The target was a PRC-barrel domain containing protein from Halobacteria.

Target sequence: MPRDFMAEDRGKDVLTADGNMVGTIEDIKGSNAHVKPESSLNQSIRSKLGWTSDSEDVYELNHSEVSQISDDEVHIKRNP

Starting antibody Fv, its heavy chain (HC) and light chain (LC) each numbered sequentially: VH: EVTLKESGPALVKPTQTLTLTCTFSGFSLTEDGVYAGWIRQPPGKALEWLANIFLENTKRYNPSLKNRLTISKDTSKNQVVLTMTNMDPVDTATYYCARIYDGRMDVWGQGTMVTVSS VL: DIQMTQSPSSLSASVGDRVTITCLASEDIYRQLAWYQQKPGKAPKLLIYAAKNLQSGVPSRFSGSGSGTDYTLTISSLQPEDFATYYCQQKLGGIRTFGGGTKVEIK

The two are predicted to dock like this:
Amino acid sequence: MPRDFMAEDRGKDVLTADGNMVGTIEDIKGSNAHVKPESSLNQSIRSKLGWTSDSEDVYELNHSEVSQISDDEVHIKRNP
Amino acid sequence: EVTLKESGPALVKPTQTLTLTCTFSGFSLTEDGVYAGWIRQPPGKALEWLANIFLENTKRYNPSLKNRLTISKDTSKNQVVLTMTNMDPVDTATYYCARIYDGRMDVWGQGTMVTVSS
Amino acid sequence: DIQMTQSPSSLSASVGDRVTITCLASEDIYRQLAWYQQKPGKAPKLLIYAAKNLQSGVPSRFSGSGSGTDYTLTISSLQPEDFATYYCQQKLGGIRTFGGGTKVEIK
């Protein structure tokens, strides 16, 4: 189990298990992080992540979807 | 042992397109957590980041150069390719590729010098 | 775009000196900063990642610190092999920006 999110995780790149950089940690709220998606992220990847709402600038990332939190990056599980 | 080698022309004429190839040895571009980038350094000047490419083709470009840069990869050849259009003498530099692991540029190629002149 | 201002641009020092190099970011970069060492004719070598973490194989006389916009590389006791140019690099949002470099020369 990776550690809980901390305020110091803001600014980290978020990568999928297959190595796509999909966004940046914008803020930490409780056990969840808020992620700002990469602006050029294609729709196939957005659909796999559930980041398809036209009205949302940020999306919630639940800690249960995280495989690793390193010093530089947050890695999420293959099928978020 | 992971190594990277840049290849491409040593001399390019102004307005031409530069194509550089970085070949990985001892490691596969298909492995999780690994991606690649390109950096250049004009003689006697600072390092300048150009582009990154991630495993699933997500790309990042230096904003000041993005209209001139294209980065791609061929995982079957274990290669990353940088294309830079409309070359100018100010683009004369050593061009490096680097492996990025867990956000760190931890292995660099030796660099290849590209001179842009008539 | 995030600007990185590195200072000084050069310094002269003697073996055994404590050397301090600073980088200022134009906005908070959340410790998403690395330090590189480059010797003439060679590729850069990673020293410090995530502002304070020492890369494997790097001597403990190198240390990094800082947060927000202000970051520092310190060499606690300069050795002959440390005469080089040093660069910071920020990586917030997947965009990377190097500082202008600091050349450390023999006094």
């Amino acid at each position: 189990m990776p550690r809980d999110f901390m305020a110091e995780d803001r600014g980290k790149d978020v990568l999928t298990a297959d190595g796509n950089m999909v966004g940046t940690i914008e803020d930490i709220k409780g056990s969840n992080a808020h992620v700002k998606p990469e602006s050029s992220l294609n729709q196939s990847i957005r659909s796999k992540l559930g980041w398809t709402s036209d009205s949302e600038d940020v999306y919630e990332l639940n800690h249960s979807e995280v495989s690793q939190i390193s010093d530089d990056e947050v890695h999420i599980k293959r099928n978020p | 042992e992971v190594t990277l080698k840049e290849s491409g022309p040593a001399l390019v004429k102004p307005t031409q397109t530069l194509t550089l190839t970085c070949t990985f040895s001892g490691f596969s571009l298909t492995e999780d957590g690994v991606y690649a980038g390109w950096i250049r350094q004009p003689p006697g000047k600072a390092l300048e980041w150009l582009a990154n490419i991630f495993l699933e083709n997500t790309k990042r470009y230096n904003p000041s150069l993005k209209n001139r840069l294209t980065i791609s990869k061929d995982t079957s050849k274990n290669q990353v390719v940088l294309t830079m259009t409309n070359m100018d003498p100010v683009d004369t530099a050593t061009y490096y590729c680097a492996r990025i692991y867990d956000g760190r540029m931890d292995v660099w190629g030796q660099g290849t010098m590209v001179t842009v002149s008539s | 775009d995030i600007q990185m201002t590195q200072s000084p641009s050069s310094l002269s020092a003697s073996v055994g000196d404590r050397v301090t190099i600073t980088c200022l970011a134009s906005e908070d970069i959340y410790r998403q900063l690395a330090w590189y060492q480059q010797k003439p004719g060679k590729a850069p070598k990673l020293l410090i990642y995530a502002a304070k973490n020492l890369q494997s194989g790097v001597p403990s006389r190198f240390s990094g610190s800082g947060s927000g916009t202000d970051y520092t590389l310190t060499i606690s006791s300069l050795q002959p092999e440390d005469f080089a140019t040093y660069y910071c690099q920020q990586k917030l949002g997947g965009i990377r920006t190097f500082g202008g470099g600091t050349k450390v020369e023999i006094k």

Every structure and binding effect you'll meet here was computed, not measured.

## Design 1: HC Glu56 to Tyr

Changing HC Glu56 to Tyr was predicted to make binding weaker. The glutamate, in CDR-H2, only grazed the target loop of Asp18, Gly19 and Asn20. The tyrosine version couldn't be placed reliably, so we can only suspect that the ring was too bulky. The starting design remained the current lead.

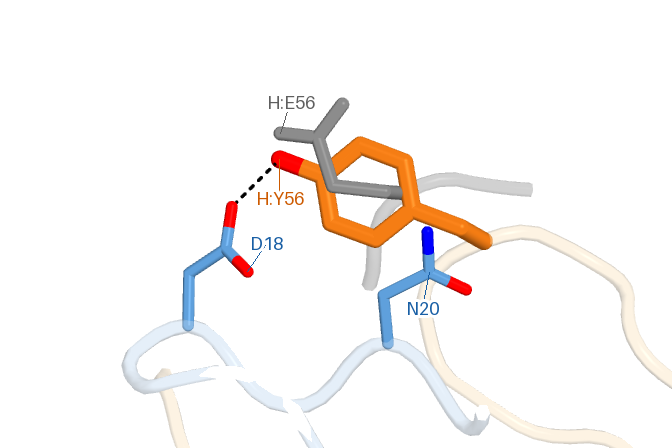
HC Glu56 (gray) to Tyr (orange), with target Asp18 and Asn20 in blue. The close-ups each come from a single predicted structure, whose polar contacts are dashed; a bond that most other predictions lack is treated as absent in the text.

## Design 2: HC Asp32 to Leu

Now, when it came to HC Asp32 to Leu, modelled binding stayed about where it was. This CDR-H1 aspartate had brushed target Ala17 and Arg78, whereas leucine rested against target Asp18. LC Gly93 gained a backbone hydrogen bond with target Gly11, but other binder residues lost their packing on Asp18 and Gly11. Perhaps these shifts cancelled out. The change wasn't kept.

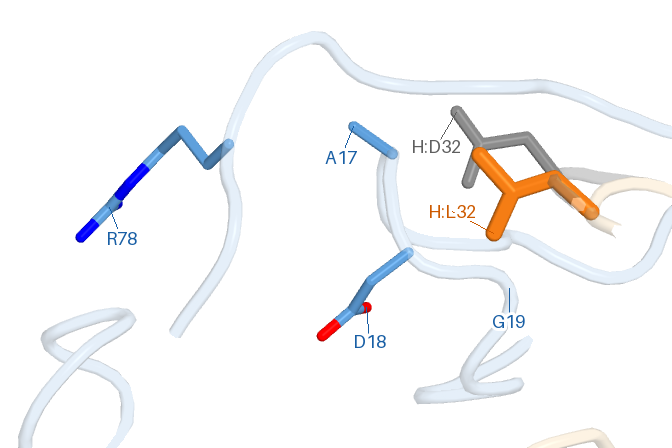
HC Asp32 to Leu, with target Ala17, Asp18, Gly19 and Arg78.

## Design 3: HC Arg60 to Ile

The HC Arg60 to Ile design was predicted to bind far more tightly than the current lead. Here in CDR-H2, arginine had lain against target Met21 and Glu38, forming a salt bridge with the latter. Isoleucine gave up the bridge but still touched both residues.

Elsewhere, the HC Glu56 backbone gained a hydrogen bond to target Asn20, and LC Lys91 a salt bridge to target Asp13, while HC Thr58 lost contact with Met21. How could giving up a charge pair pay off? Exposed salt bridges often earn little, and a fairly rigid hydrophobic side chain may have fitted better against methionine and the carbon stem of glutamate. This became the current lead.

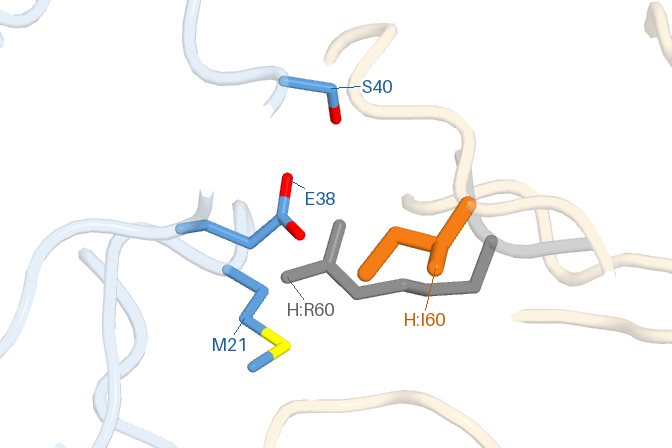
HC Arg60 to Ile, with target Met21, Glu38 and Ser40.

## Design 4: HC Glu56 to Ser

Relative to the current lead, HC Glu56 to Ser made the computed interaction stronger. Glutamate had contacted target Asn20, but it also held its negative charge near target Asp18. Serine nestled against Asp18, hydrogen bonding to both its side chain and its backbone. Nearby, HC Leu55 gained a backbone hydrogen bond with target Gly19, and HC Thr58 settled against Asn20. A small, neutral residue probably eased the repulsion and let the loops meet. The serine was carried forward.

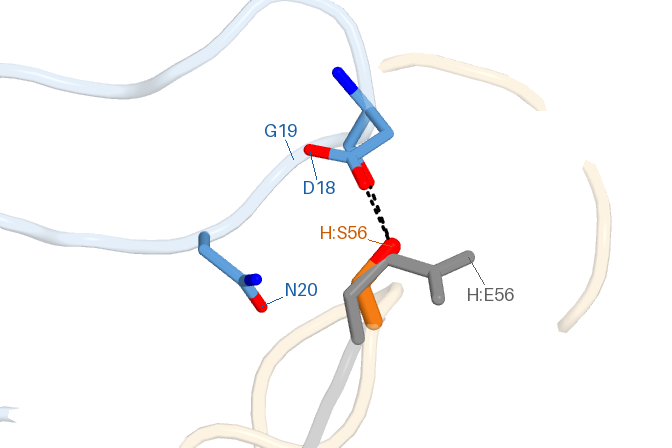
HC Glu56 to Ser, beside target Asp18, Gly19 and Asn20.

## Design 5: LC Gly94 to Trp

Changing LC Gly94 to Trp was expected to make binding much weaker. The glycine sat in CDR-L3, just within reach of target Asp13 and Met21. With tryptophan, no trustworthy arrangement emerged, so contacts can't tell us why. There may have been no room, or the loop may have needed glycine's flexibility. Glycine stayed.

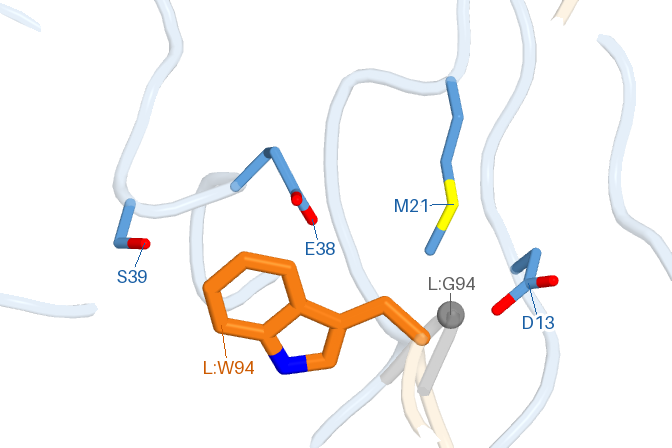
LC Gly94 to Trp, with target Asp13, Met21, Glu38 and Ser39.

## Design 6: LC Tyr30 to Asp

As for LC Tyr30 to Asp, predicted binding got far worse. The CDR-L1 tyrosine had leaned on target Arg10 and Gly11. You might imagine aspartate pairing with that arginine, but its position was too uncertain to say. My reading is that a short, charged side chain couldn't replace the ring's broad surface. The current lead kept its tyrosine.

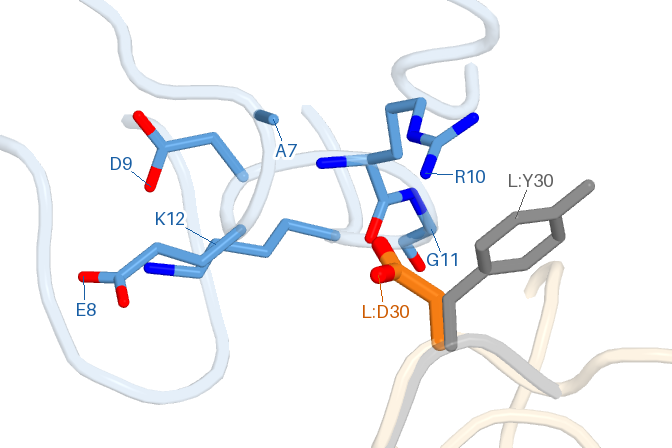
LC Tyr30 to Asp, overlaid on the earlier design's pose, with target residues Ala7 through Lys12.

## Design 7: HC Lys59 to Gln

The HC Lys59 to Gln design was modelled as binding about as tightly as the current lead. Both side chains only skimmed target Ser40. Although this CDR-H2 position lay right beside HC Ile60, its charge apparently mattered little, and the change was set aside.

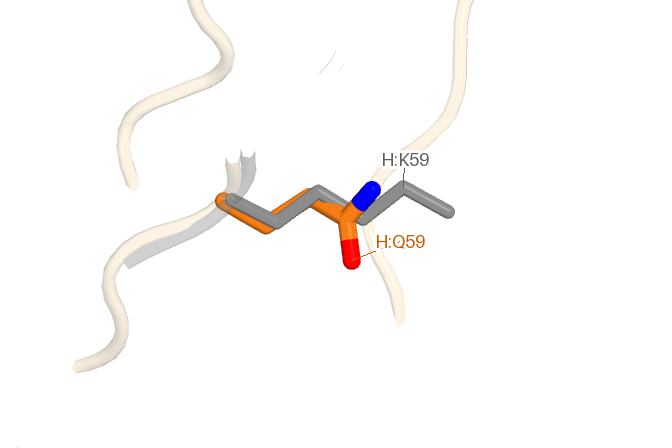
HC Lys59 to Gln, with no target residue near enough to draw.

## Design 8: HC Asp102 to Thr

Compared with the current lead, HC Asp102 to Thr made the predicted interaction neither stronger nor weaker. This CDR-H3 aspartate hydrogen bonded to target Ser70, at the price of sitting near negatively charged target Glu73. Threonine made only glancing contact with those residues and target Asp72. Losing a bond and a repulsion together may have been an even trade. Aspartate remained.

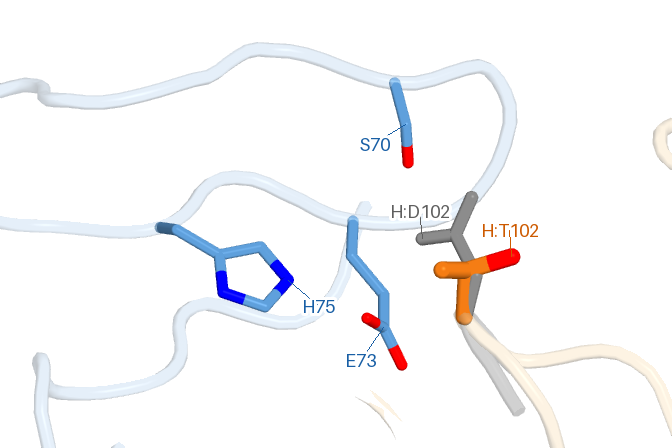
HC Asp102 to Thr, with target Ser70, Glu73 and His75.

## Design 9: LC Lys91 to Ile

Changing LC Lys91 to Ile was predicted to weaken binding sharply. From CDR-L3, lysine had formed a salt bridge with target Asp13, while lying against target Asp72 and hydrogen bonding to its backbone. The isoleucine design gave no dependable structure. Still, a hydrocarbon side chain can make neither polar interaction, so it was probably a poor partner for this acidic patch. Lysine was retained.

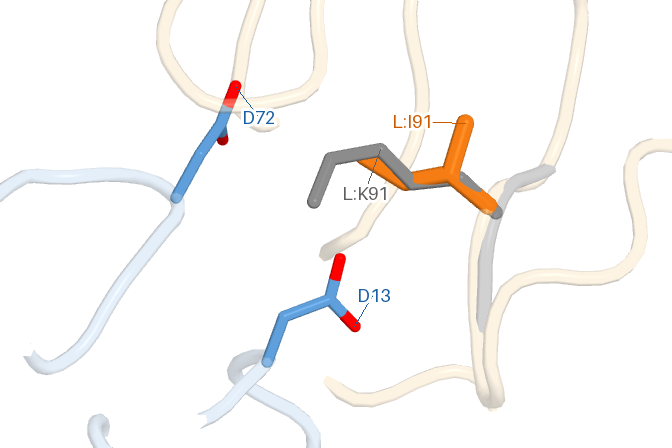
LC Lys91 to Ile, overlaid on the earlier design's pose, with target Asp13 and Asp72.

## Design 10: HC Thr58 to Gln

Now, with HC Thr58 to Gln, computed binding got better. Threonine, in CDR-H2, had touched and hydrogen bonded to target Asn20. Glutamine lay along both Asn20 and Met21, and bonded to the Met21 backbone instead, so its extra reach plausibly helped.

The neighbours shifted as well. HC Ser56 exchanged its earlier bonds to target Asp18 for one between their backbones, and bonded to the backbone of target Gly19, while HC Leu55 lost its own bond there. This became the current lead.

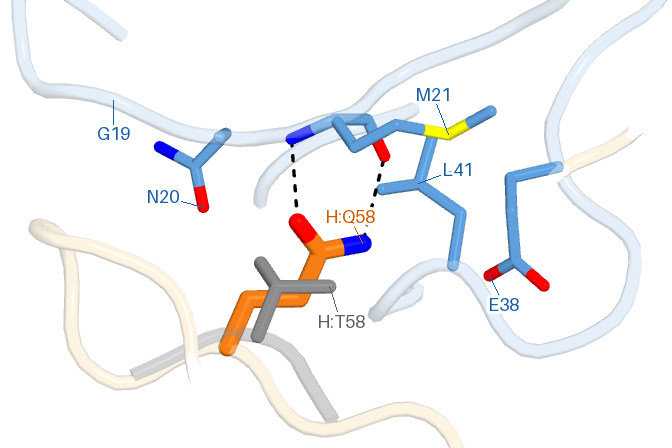
HC Thr58 to Gln, with target Gly19, Asn20, Met21, Glu38 and Leu41.

## Design 11: HC Ile60 to Ala

The HC Ile60 to Ala design was predicted to bind far less tightly than the current lead. By this point isoleucine rested on target Glu38, and alanine kept no lasting contact with the target. A new hydrogen bond from HC Asp102 to target His75 evidently didn't compensate. A lone methyl group was probably too short, and isoleucine stayed.

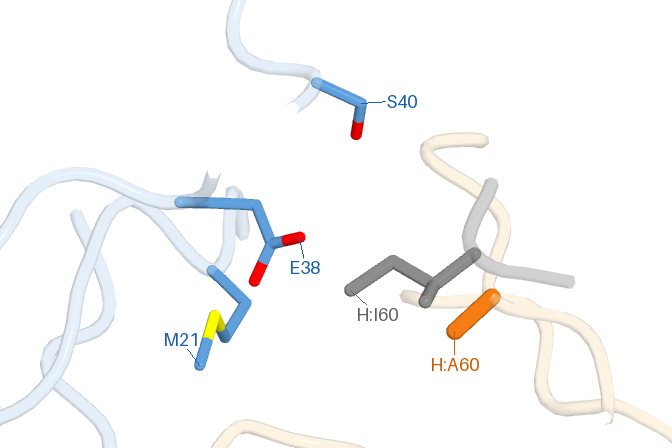
HC Ile60 to Ala, with target Met21, Glu38 and Ser40.

## Design 12: HC Tyr35 to Arg

Relative to the current lead, HC Tyr35 to Arg made the modelled interaction weaker. The CDR-H1 tyrosine had hydrogen bonded to Glu73, on a target strand, and arginine formed a salt bridge there instead. That sounds attractive, but HC Ser56 lost its backbone bond with target Asp18, and LC Lys91 its bond to the backbone of target Asp72. Accommodating arginine may have disturbed the wider fit. The change was dropped.

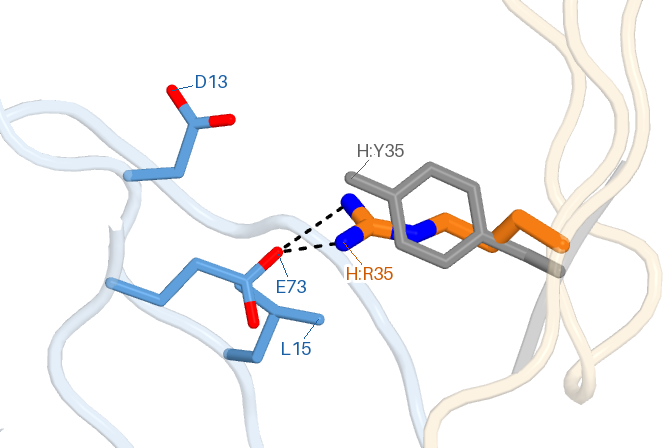
HC Tyr35 to Arg, with target Asp13, Leu15 and Glu73.

## Design 13: HC Ser56 to Leu

Changing HC Ser56 to Leu was expected to loosen binding. Serine had made hydrogen bonds along target Asp18, Gly19 and Asn20. Leucine touched Asp18 but bonded only to Asn20, through its own backbone. HC Leu55 also met Asp18, while HC Gln58 let go of target Met21 and bonded to target Glu38. Taken with tyrosine and glutamate, this suggested that the position suited something small and polar. Serine stayed.

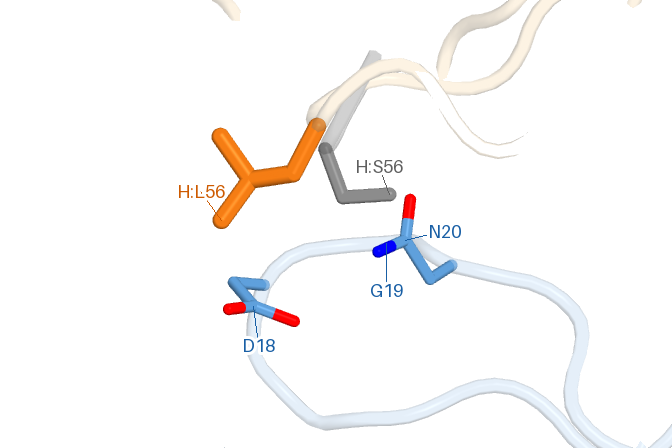
HC Ser56 to Leu, beside target Asp18, Gly19 and Asn20.

## Design 14: HC Asp102 to Thr

When HC Asp102 to Thr came up again, now alongside HC Gln58, predicted binding stayed roughly level. Once more, the bond to target Ser70 and the repulsion with target Glu73 gave way to faint contacts. This time LC Asn53 also lost its hydrogen bond to target Asp71, at no evident net cost. The current lead was unchanged.

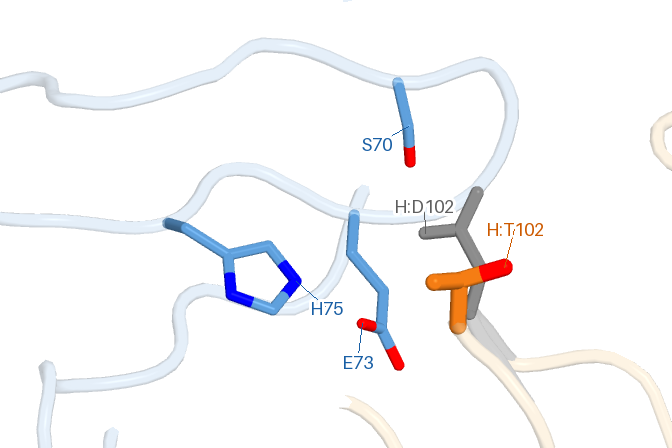
HC Asp102 to Thr, near target Ser70, Glu73 and His75.

## Design 15: LC Ile95 to Leu

The LC Ile95 to Leu design was computed to bind about as well as the current lead. Neither residue at this CDR-L3 position touched the target consistently, so exchanging such similar side chains presumably left the interface alone. It wasn't carried forward.

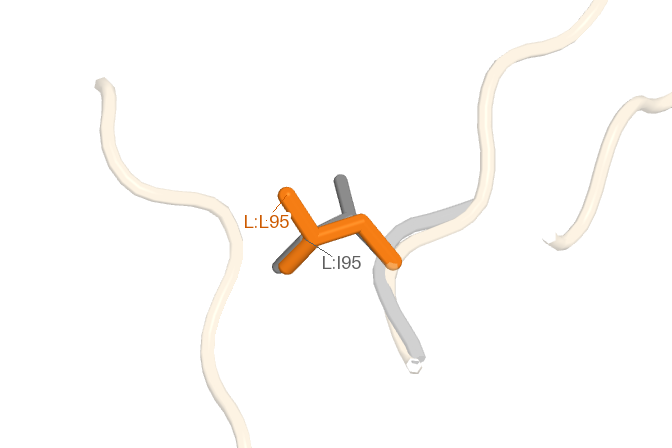
LC Ile95 to Leu, with no target residue close enough to show.

## Design 16: HC Ile60 to Thr

Against the current lead, HC Ile60 to Thr made the predicted interaction much weaker. Threonine lost isoleucine's contact with target Glu38 and found no stable replacement, although the LC Gly94 backbone gained a hydrogen bond to that glutamate. Threonine branches like isoleucine but is shorter and more polar, so branching alone seemed insufficient. Isoleucine was kept.

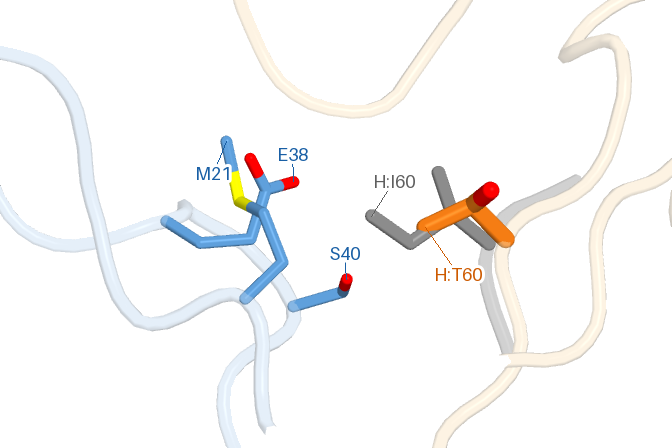
HC Ile60 to Thr, with target Met21, Glu38 and Ser40.

## What the predictions favored

The best overall was design 10, which combined HC Arg60 to Ile, HC Glu56 to Ser and HC Thr58 to Gln. It was predicted to bind far better than the start, with a confidently modelled interface.

Its sequence: VH: EVTLKESGPALVKPTQTLTLTCTFSGFSLTEDGVYAGWIRQPPGKALEWLANIFLSNQKIYNPSLKNRLTISKDTSKNQVVLTMTNMDPVDTATYYCARIYDGRMDVWGQGTMVTVSS VL: DIQMTQSPSSLSASVGDRVTITCLASEDIYRQLAWYQQKPGKAPKLLIYAAKNLQSGVPSRFSGSGSGTDYTLTISSLQPEDFATYYCQQKLGGIRTFGGGTKVEIK

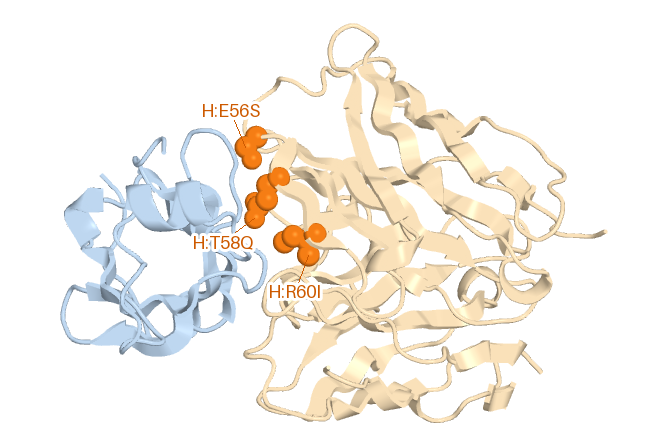
The whole final complex, with the target pale blue, the binder pale orange and side chains that differ from the start as orange spheres.

So what did this target want? In CDR-H2, the predictions favored a small polar residue at HC 56 against the target's Asp18 to Asn20 loop, a longer neutral hydrogen bonder at HC 58 reaching target Met21, and a hydrophobic side chain at HC 60 large enough to meet target Glu38.

They also favored keeping the ring of LC Tyr30 against target Arg10 and Gly11, the positive charge of LC Lys91 by target Asp13 and Asp72, and the hydrogen bond from HC Tyr35 to target Glu73. HC 32, HC 59, HC 102 and LC 95 tolerated the one substitution each received.

And they argued against bulk at LC 94, bulk or negative charge at HC 56, shrinking HC 60, and trusting a salt bridge for its own sake: arginine formed one at both HC 35 and HC 60, yet each time a neutral residue gave better predicted binding.